The target is bacterial arsenate reductase: MKRYLLWHNPRCSKSREALALLAGRGIEAEIVDYLGQPPSPARLRELLRKLGGDPRALVRFKEDEAKALGLKPDDERSPAGWADLLAEHPRLIERPVLEHGDRAVIGRPPEKLLELL

The starting binder is a nanobody, numbered sequentially along its chain: EVQLVESGGGLVQPGGSLRLSCAASGFTISEYLMAWYRQAPGKGRELVAGIYTDGMTFYADSVKGRFTISRDNAKNTLYLQMNSLRPEDTAVYYCAAIRVSRRPGGGSATYWGQGTLVTVSS

The two are predicted to dock like this:
């Protein structure tokens, strides 16, 4: 049986709500502590592949760190380029994210995570 | 041993109020994400309200403004104040405690109460 992996920040309200939503559906997810254990570029490329679509959806452009780096929402770097950046700056990774099998969903709002169930 | 025991359910008329309690033993509720869920006949279990370890709360849209989650850490008890009850609030209500491992790669664990029936009917 494939595991559910939740990219989780315990200080984020939407990430906390995601835990409760998943628990209500009987899901005990494995926690990806991406801040305490920053993911490799390869791991992030895998996540971006599972998410599909625009890799910029995984980037928190409003963070002070993003502003300090001069990041702009119209930056068209490759998915690999975004993975490299997010591995270097894990606070810029959007959360919560639920992974299951070869799919992933960003939970904004948190109810979107239920699409993978 | 971890135990959660719900009480306070019953039959109430539309527009009425009930207060549910969930007495916890075997752990300290302030260290867990505590939540209320409900399950109506023929439906899945849905999240009603939650309270984080830091005291921040959240609510399902269907109950906002009518239900209030709270806790009494000294009594190790979680509460759900339900006001302006409607027939669609009829369900078995469950208390749950959610613990998240702080270790890398650790999972979450959820402990459930047995449930308390709330019936809203004329």
């Amino acid at each position: 049986m494939k595991r559910y992996l939740l990219w989780h920040n315990p200080r984020c309200s939407k990430s906390r709500e995601a835990l409760a939503l998943l628990a209500g559906r009987g899901i005990e997810a494995e926690i990806v502590d991406y801040l305490g254990q920053p993911p490799s570029p390869a791991r992030l490329r895998e996540l971006l592949r599972k998410l599909g679509g625009d890799p910029r959806a995984l980037v928190r452009f409003k963070e002070d760190e993003a502003k300090a780096l001069g990041l702009k929402p119209d930056d068209e770097r490759s998915p690999a380029g975004w993975a490299d950046l997010l591995a270097e700056h894990p606070r810029l990774i959007e959360r919560p994210v639920l992974e299951h099998g070869d799919r992933a969903v960003i939970g904004r709002p948190p109810e979107k995570l239920l699409e993978l169930l | 041993e971890v135990q959660l025991v719900e009480s306070g359910g019953g039959l109430v008329q539309p527009g009425g109020s009930l207060r549910l309690s969930c007495a916890a033993s075997g752990f300290t509720i302030s260290e867990y994400l505590m939540a209320w869920y409900r399950q109506a006949p023929g439906k899945g279990r849905e999240l009603v309200a939650g309270i984080y370890t830091d005291g921040m709360t959240f609510y399902a849209d269907s109950v906002k403004g009518r239900f209030t989650i709270s806790r009494d850490n000294a009594k190790n008890t979680l509460y759900l104040q339900m006001n302006s009850l409607r027939p669609e609030d009829t369900a078995v209500y469950y208390c749950a405690a959610i613990r998240v491992s702080r270790r890398p790669g650790g999972g979450s664990a959820t402990y459930w109460g047995q449930g308390t029936l709330v019936t809203v009917s004329s």

All structures here are computed models of the complex, and all binding outcomes are predictions drawn from them, not measurements.

The first variant carries Arg102Phe in the binder's CDR3, where the arginine has no lasting contact with the target. It is likely a better binder than the starting design. The phenylalanine rests against target His8, Pro10, Ile31 and Asp33, and its rigid ring probably buries a patch that the flexible, charged arginine leaves uncovered. This variant becomes the parent, the design on which further mutations are made and judged.

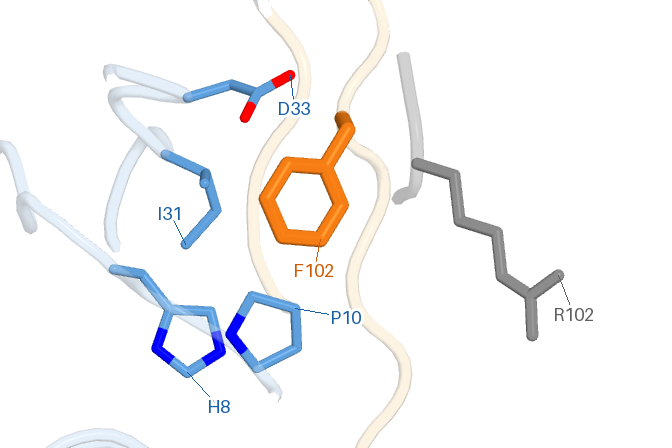
Arg102Phe beside target His8, Pro10, Ile31 and Asp33, with the old side chain in gray, the new in orange and target residues in blue. In every panel, a dashed line is a polar contact in that particular model; the description keeps to bonds found in a majority of the models.

Gly107Leu replaces a CDR3 glycine that only grazes target Ala29, Glu30 and Ile31. The modeled result is a large loss in affinity. The leucine reaches target Arg3 and Glu30, but binder Thr110 loses its backbone hydrogen bond to target Glu28, and binder Trp112 leaves target Ala23. The loop seems to shift to fit the leucine, though that may not explain the size of the loss. The parent stays.

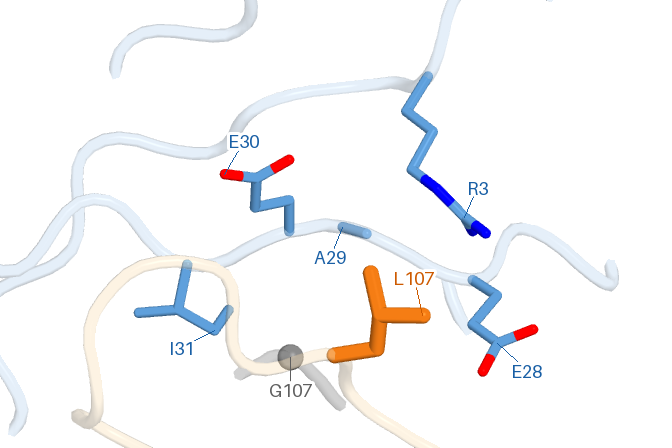
Gly107Leu with target Arg3 and Glu28 through Ile31.

Thr110Tyr alters a CDR3 residue that sits against target Ala23 and bonds through its backbone to Glu28. This mutation should make binding much weaker, and it is dropped. The tyrosine touches target Ala23, Gly26 and Glu28 and hydrogen-bonds to the Gly26 backbone, while binder Ile98 loses target Ala20. Despite its added contacts, the ring may be too bulky to sit beside the target helix without disturbing its neighbors.

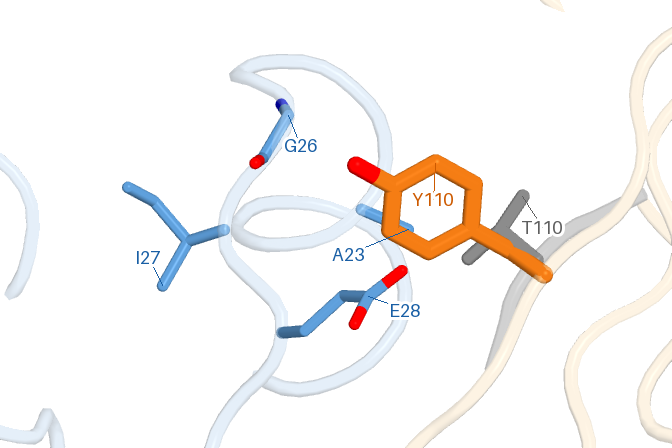
Thr110Tyr with target Ala23, Gly26, Ile27 and Glu28.

Ser108Val changes a CDR3 serine that hydrogen-bonds to the backbone of target Ala29 through both its own backbone and its hydroxyl. Against the parent, predicted binding is weaker. Valine keeps the backbone pairing and touches target Ile31, but binder Gly106 and Thr110 lose their backbone bonds to the target. The missing hydroxyl probably helps hold this stretch in place, and serine is retained.

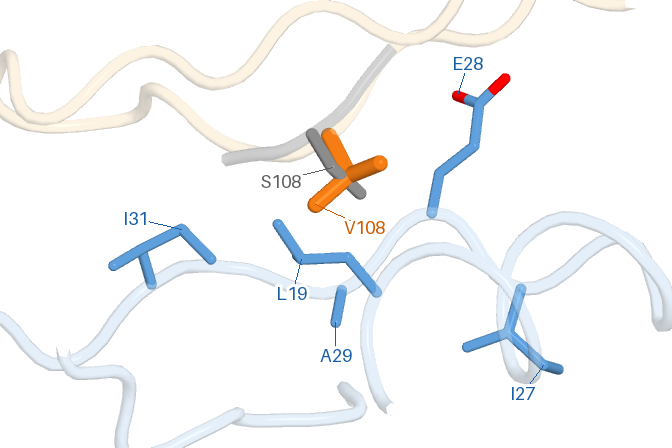
Ser108Val with target Leu19, Ala29 and Ile31.

The next variant combines Ser108Thr, at that same serine, with Ala109Lys, where the alanine just brushes target Glu28. It is likely a better binder than the parent. Threonine preserves the serine's bonds to target Ala29, and the lysine forms a salt bridge with Glu28. The charge pair is a plausible source of the gain, although this variant alone cannot separate the mutations. Both are carried forward.

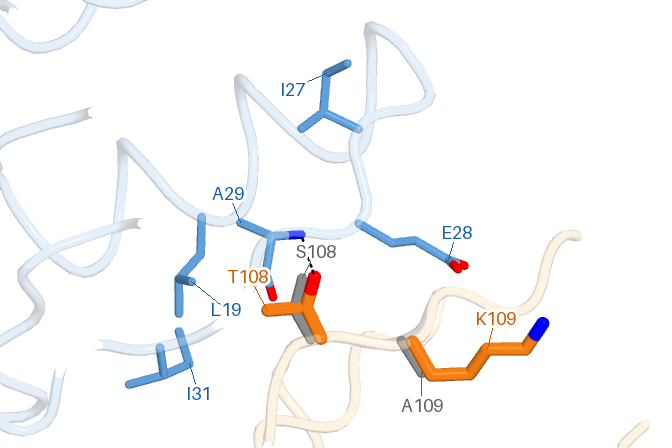
Ser108Thr and Ala109Lys with target Glu28, Ala29 and Ile31.

Thr108Ser reverts the threonine bonded to target Ala29 while leaving binder Lys109 in place. There is probably no real difference in affinity. Serine makes the same hydrogen bonds, which suggests that either hydroxyl serves and that the preceding gain comes from the lysine. The parent keeps threonine.

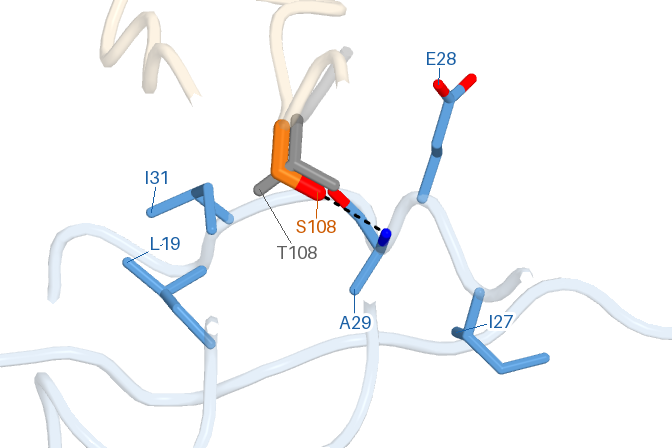
Thr108Ser with target Leu19, Ala29 and Ile31.

Met56Val changes a CDR2 residue lying against target Arg16, and Gly106Tyr replaces a CDR3 glycine whose backbone pairs with target Ile31. Together they should leave binding about the same. Both new residues only skim the target, and the binder loses the Thr110 bond to target Glu28 and the Trp112 contact with target Ala23. These contacts may therefore be dispensable. Neither mutation is kept.

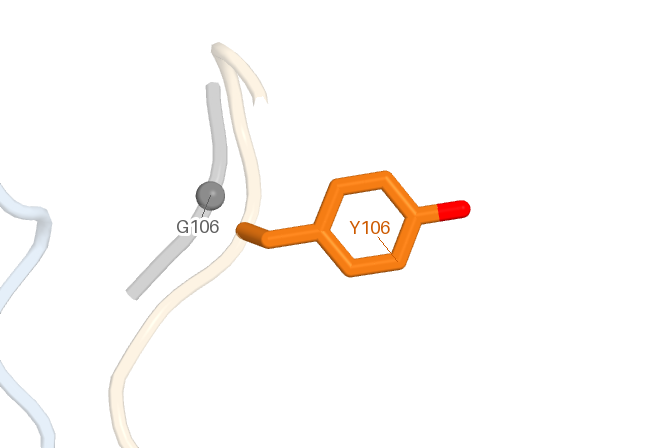
Gly106Tyr, with no target residue near enough to be drawn.

Ser101Trp and Thr110Arg come together in CDR3, where the serine lightly touches target Ile31 and the threonine meets Ala23 and Glu28. Compared with the parent, computed binding is far weaker. Neither new residue can be placed reliably, so contacts offer no explanation and neither can be singled out. Both are discarded.

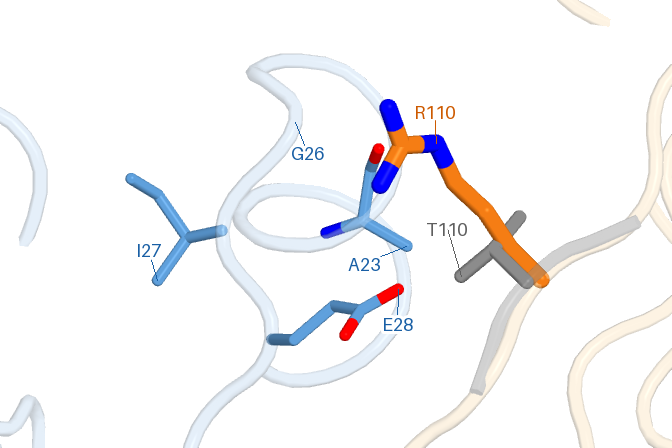
Thr110Arg with target Ala23, Gly26, Ile27 and Glu28.

Thr108Arg replaces the threonine that grips the backbone of target Ala29. This is likely a much poorer binder, so the parent stands. The arginine lies against target Glu28 and Ile31, and the bonds to Ala29 vanish. Binder Tyr52 gains a hydrogen bond to target His8, but binder Val100 and Gly106 lose target Ile31, and binder Thr110 loses target Ala23. The long side chain probably pries CDR3 out of position.

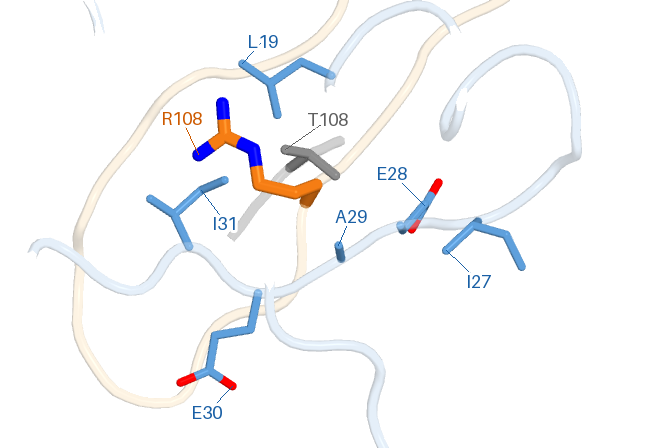
Thr108Arg with target Leu19 and Ile27 through Ile31.

Met56His is paired with Ile98Val in CDR3. The methionine contacts target Arg16, and the isoleucine covers Ala20 and Ala23 on the target helix. Affinity is probably about unchanged. Both replacements make only glancing contact, while Leu33 in the binder's CDR1 picks up target Ala20, perhaps compensating for the shorter valine. The pair is not adopted.

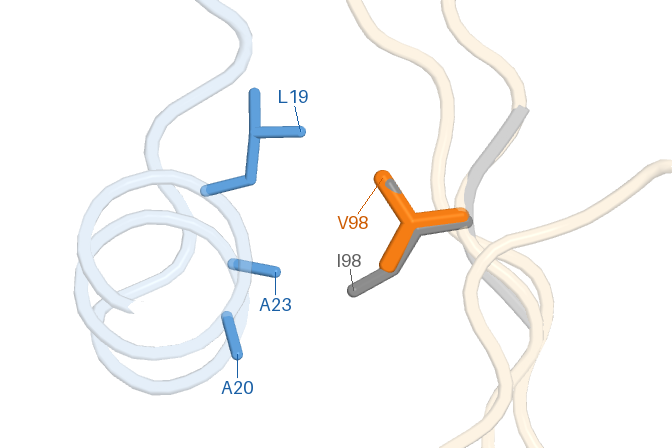
Ile98Val with target Leu19, Ala20 and Ala23.

Tyr52Gln changes a CDR2 ring resting on target Arg16, and Thr110Met changes the threonine beside target Ala23 and Glu28. Adding both should make binding far weaker, and they are set aside. Glutamine still touches Arg16 and methionine still touches Ala23, but the bond to Glu28 goes, as does binder Trp112's contact with Ala23. Either the missing ring or the extra length at position 110 could be responsible.

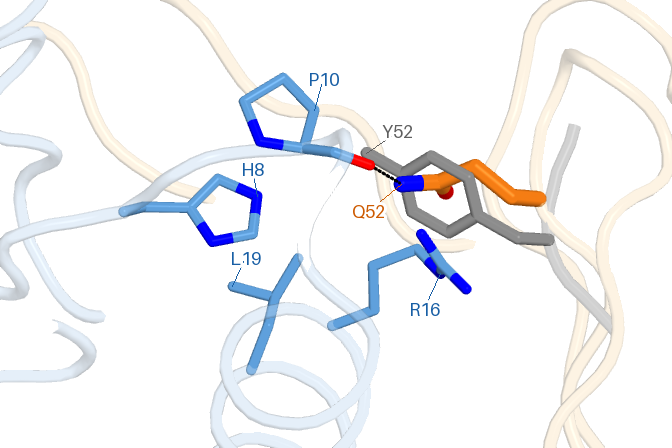
Tyr52Gln with target His8, Pro10, Arg16 and Leu19.

Ser101Thr, at the serine grazing target Ile31, accompanies Thr108Arg, at the threonine bonded to target Ala29. Relative to the parent, predicted binding is weaker. Thr101 remains peripheral, and Arg108 again forfeits the Ala29 bonds. Despite some new contacts elsewhere, binder Val100 leaves target Ile31 and binder Phe102 leaves target His8 and Pro10. The arginine is the likelier cause, given its effect alone. Neither mutation is retained.

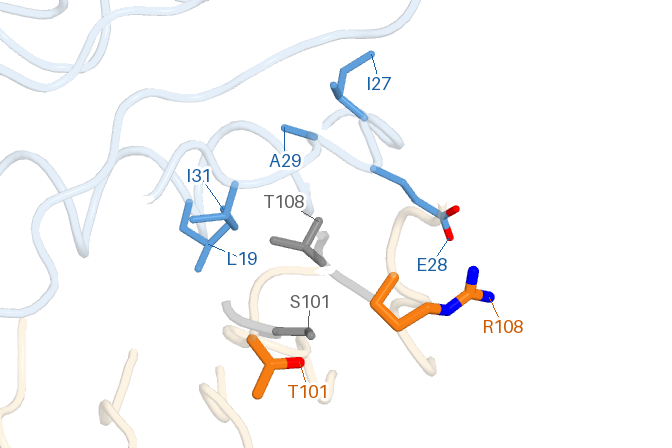
Thr108Arg and Ser101Thr with target Glu28, Ala29 and Ile31.

Gly107Leu is now made in the parent carrying Thr108 and Lys109, where the glycine still only skims target Ala29, Glu30 and Ile31. The variant is likely a better binder and becomes the parent. Leucine lies against target Arg3, Glu28 and Glu30, and the backbone of binder Gly105 gains hydrogen bonds to Arg3 and Glu30. Binder Gly106 and Thr110 give up their backbone bonds, and Trp112 leaves target Ala23.

The same mutation thus has opposite predicted effects in different parents. Its new neighbors at positions 108 and 109 may steady the loop in a shape that profits from the leucine.

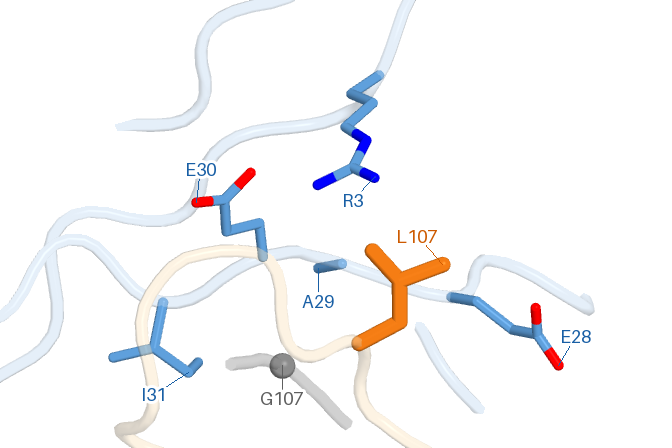
Gly107Leu with target Arg3 and Glu28 through Ile31.

Met56Gly removes the side chain touching target Arg16, while Gly106Trp replaces a glycine now only loosely in touch with target Ala29, Glu30 and Ile31. The result is probably a gain in affinity, and both mutations join the parent. Neither new residue makes much contact, though binder Leu107 now also reaches target Ala29. An effect on loop shape is possible, but the contacts do not clearly explain the gain or assign it to either mutation.

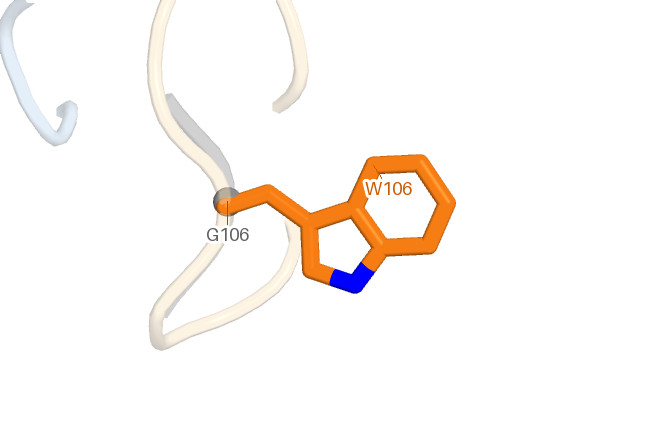
Gly106Trp, with no target residue close enough to be shown.

Pro104Gly changes a CDR3 proline that brushes target Glu30, and Thr108Ser changes the threonine that bonds to target Ala29 and now also touches Ile31. The pair should weaken binding and is not kept. Gly104 has no stable contact, and Ser108 keeps the hydrogen bonds but loses Ile31. Binder Trp106 engages Ile31 instead, yet binder Tyr52 and Phe102 lose target His8, and binder Val100 loses target Leu19. Since serine is neutral in an earlier parent, a loop loosened by removing proline is a reasonable suspect, though it is not tested alone.

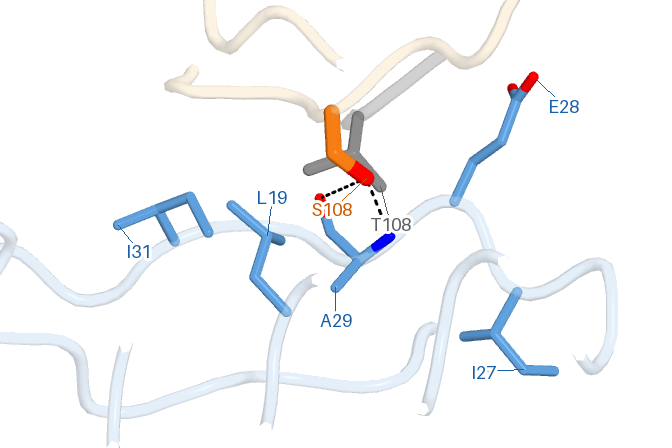
Thr108Ser with target Leu19, Ala29 and Ile31.

Phe58Tyr alters a CDR2 ring spanning target Arg16, Glu17 and Ala20, and Thr110Lys replaces the threonine on target Ala23. Against the parent, modeled binding is far weaker, so both are dropped. The tyrosine hydrogen-bonds to Glu17 and the lysine to the Ala23 backbone, but binder residues 37, 58 and 98 all lose their packing against Ala20. The new polar bonds apparently cannot repay a poorer fit on the helix, and the result matches the other variants that enlarge position 110.

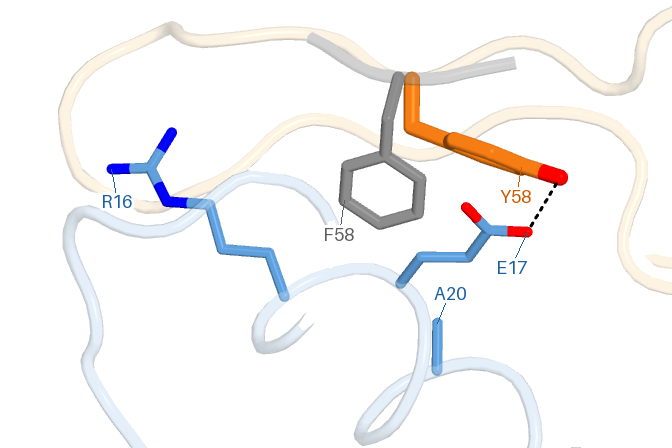
Phe58Tyr with target Arg16, Glu17 and Ala20.

Val100Ile lengthens a CDR3 side chain that touches target Leu19 and Ile31. The variant is likely on par with the parent. Isoleucine keeps Leu19 but loses Ile31, so the extra carbon seems to offer no advantage, and valine stays.

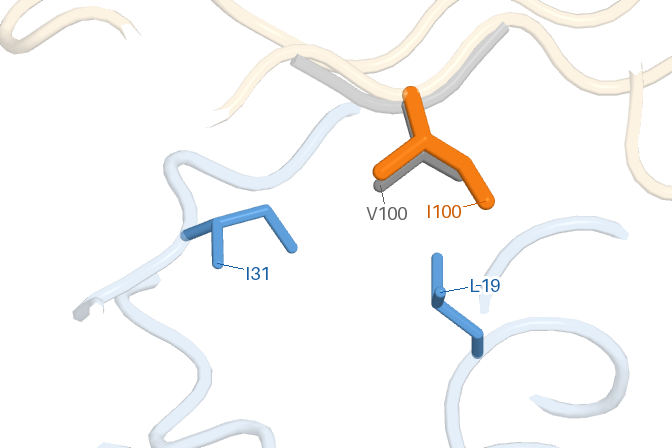
Val100Ile with target Leu19 and Ile31.

The best design overall carries Met56Gly, Arg102Phe, Gly106Trp, Gly107Leu, Ser108Thr and Ala109Lys. Its interface is modeled with confidence, and it is predicted to bind far better than the starting nanobody.

Its sequence is: EVQLVESGGGLVQPGGSLRLSCAASGFTISEYLMAWYRQAPGKGRELVAGIYTDGGTFYADSVKGRFTISRDNAKNTLYLQMNSLRPEDTAVYYCAAIRVSFRPGWLTKTYWGQGTLVTVSS

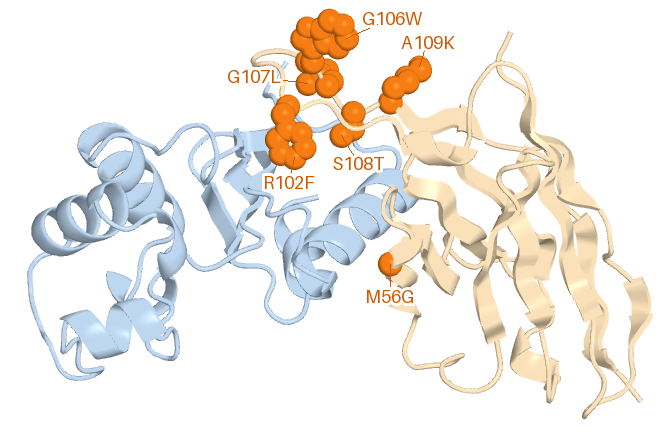
The whole final complex, with the target in pale blue, the binder in pale orange and side chains that differ from the start as orange spheres.

Against this target, the predictions favor a close, largely hydrophobic fit over the helix from Arg16 to Gly24. Binder Leu33, Tyr52, Phe58, Ile98, Val100 and Thr110 supply it, along with framework residues Tyr37, Leu47 and Trp112, while binder Asp54 pairs with target Arg16.

In CDR3, they favor an aromatic ring at 102 to cover target His8, Pro10 and Ile31, a small hydroxyl side chain at 108 to bond to the backbone of target Ala29, and a positive charge at 109 facing target Glu28. Leucine at 107 is favored with Thr108 and Lys109 present, but disfavored without them. Binder positions 56 and 106 tolerate varied side chains, with glycine and tryptophan the best pair tried, and Pro104 seems worth keeping.

The predictions argue against valine or arginine at binder position 108 and against large residues at 110, where every variant carrying one fares far worse. They also caution against trading snug packing on the target helix for additional hydrogen bonds.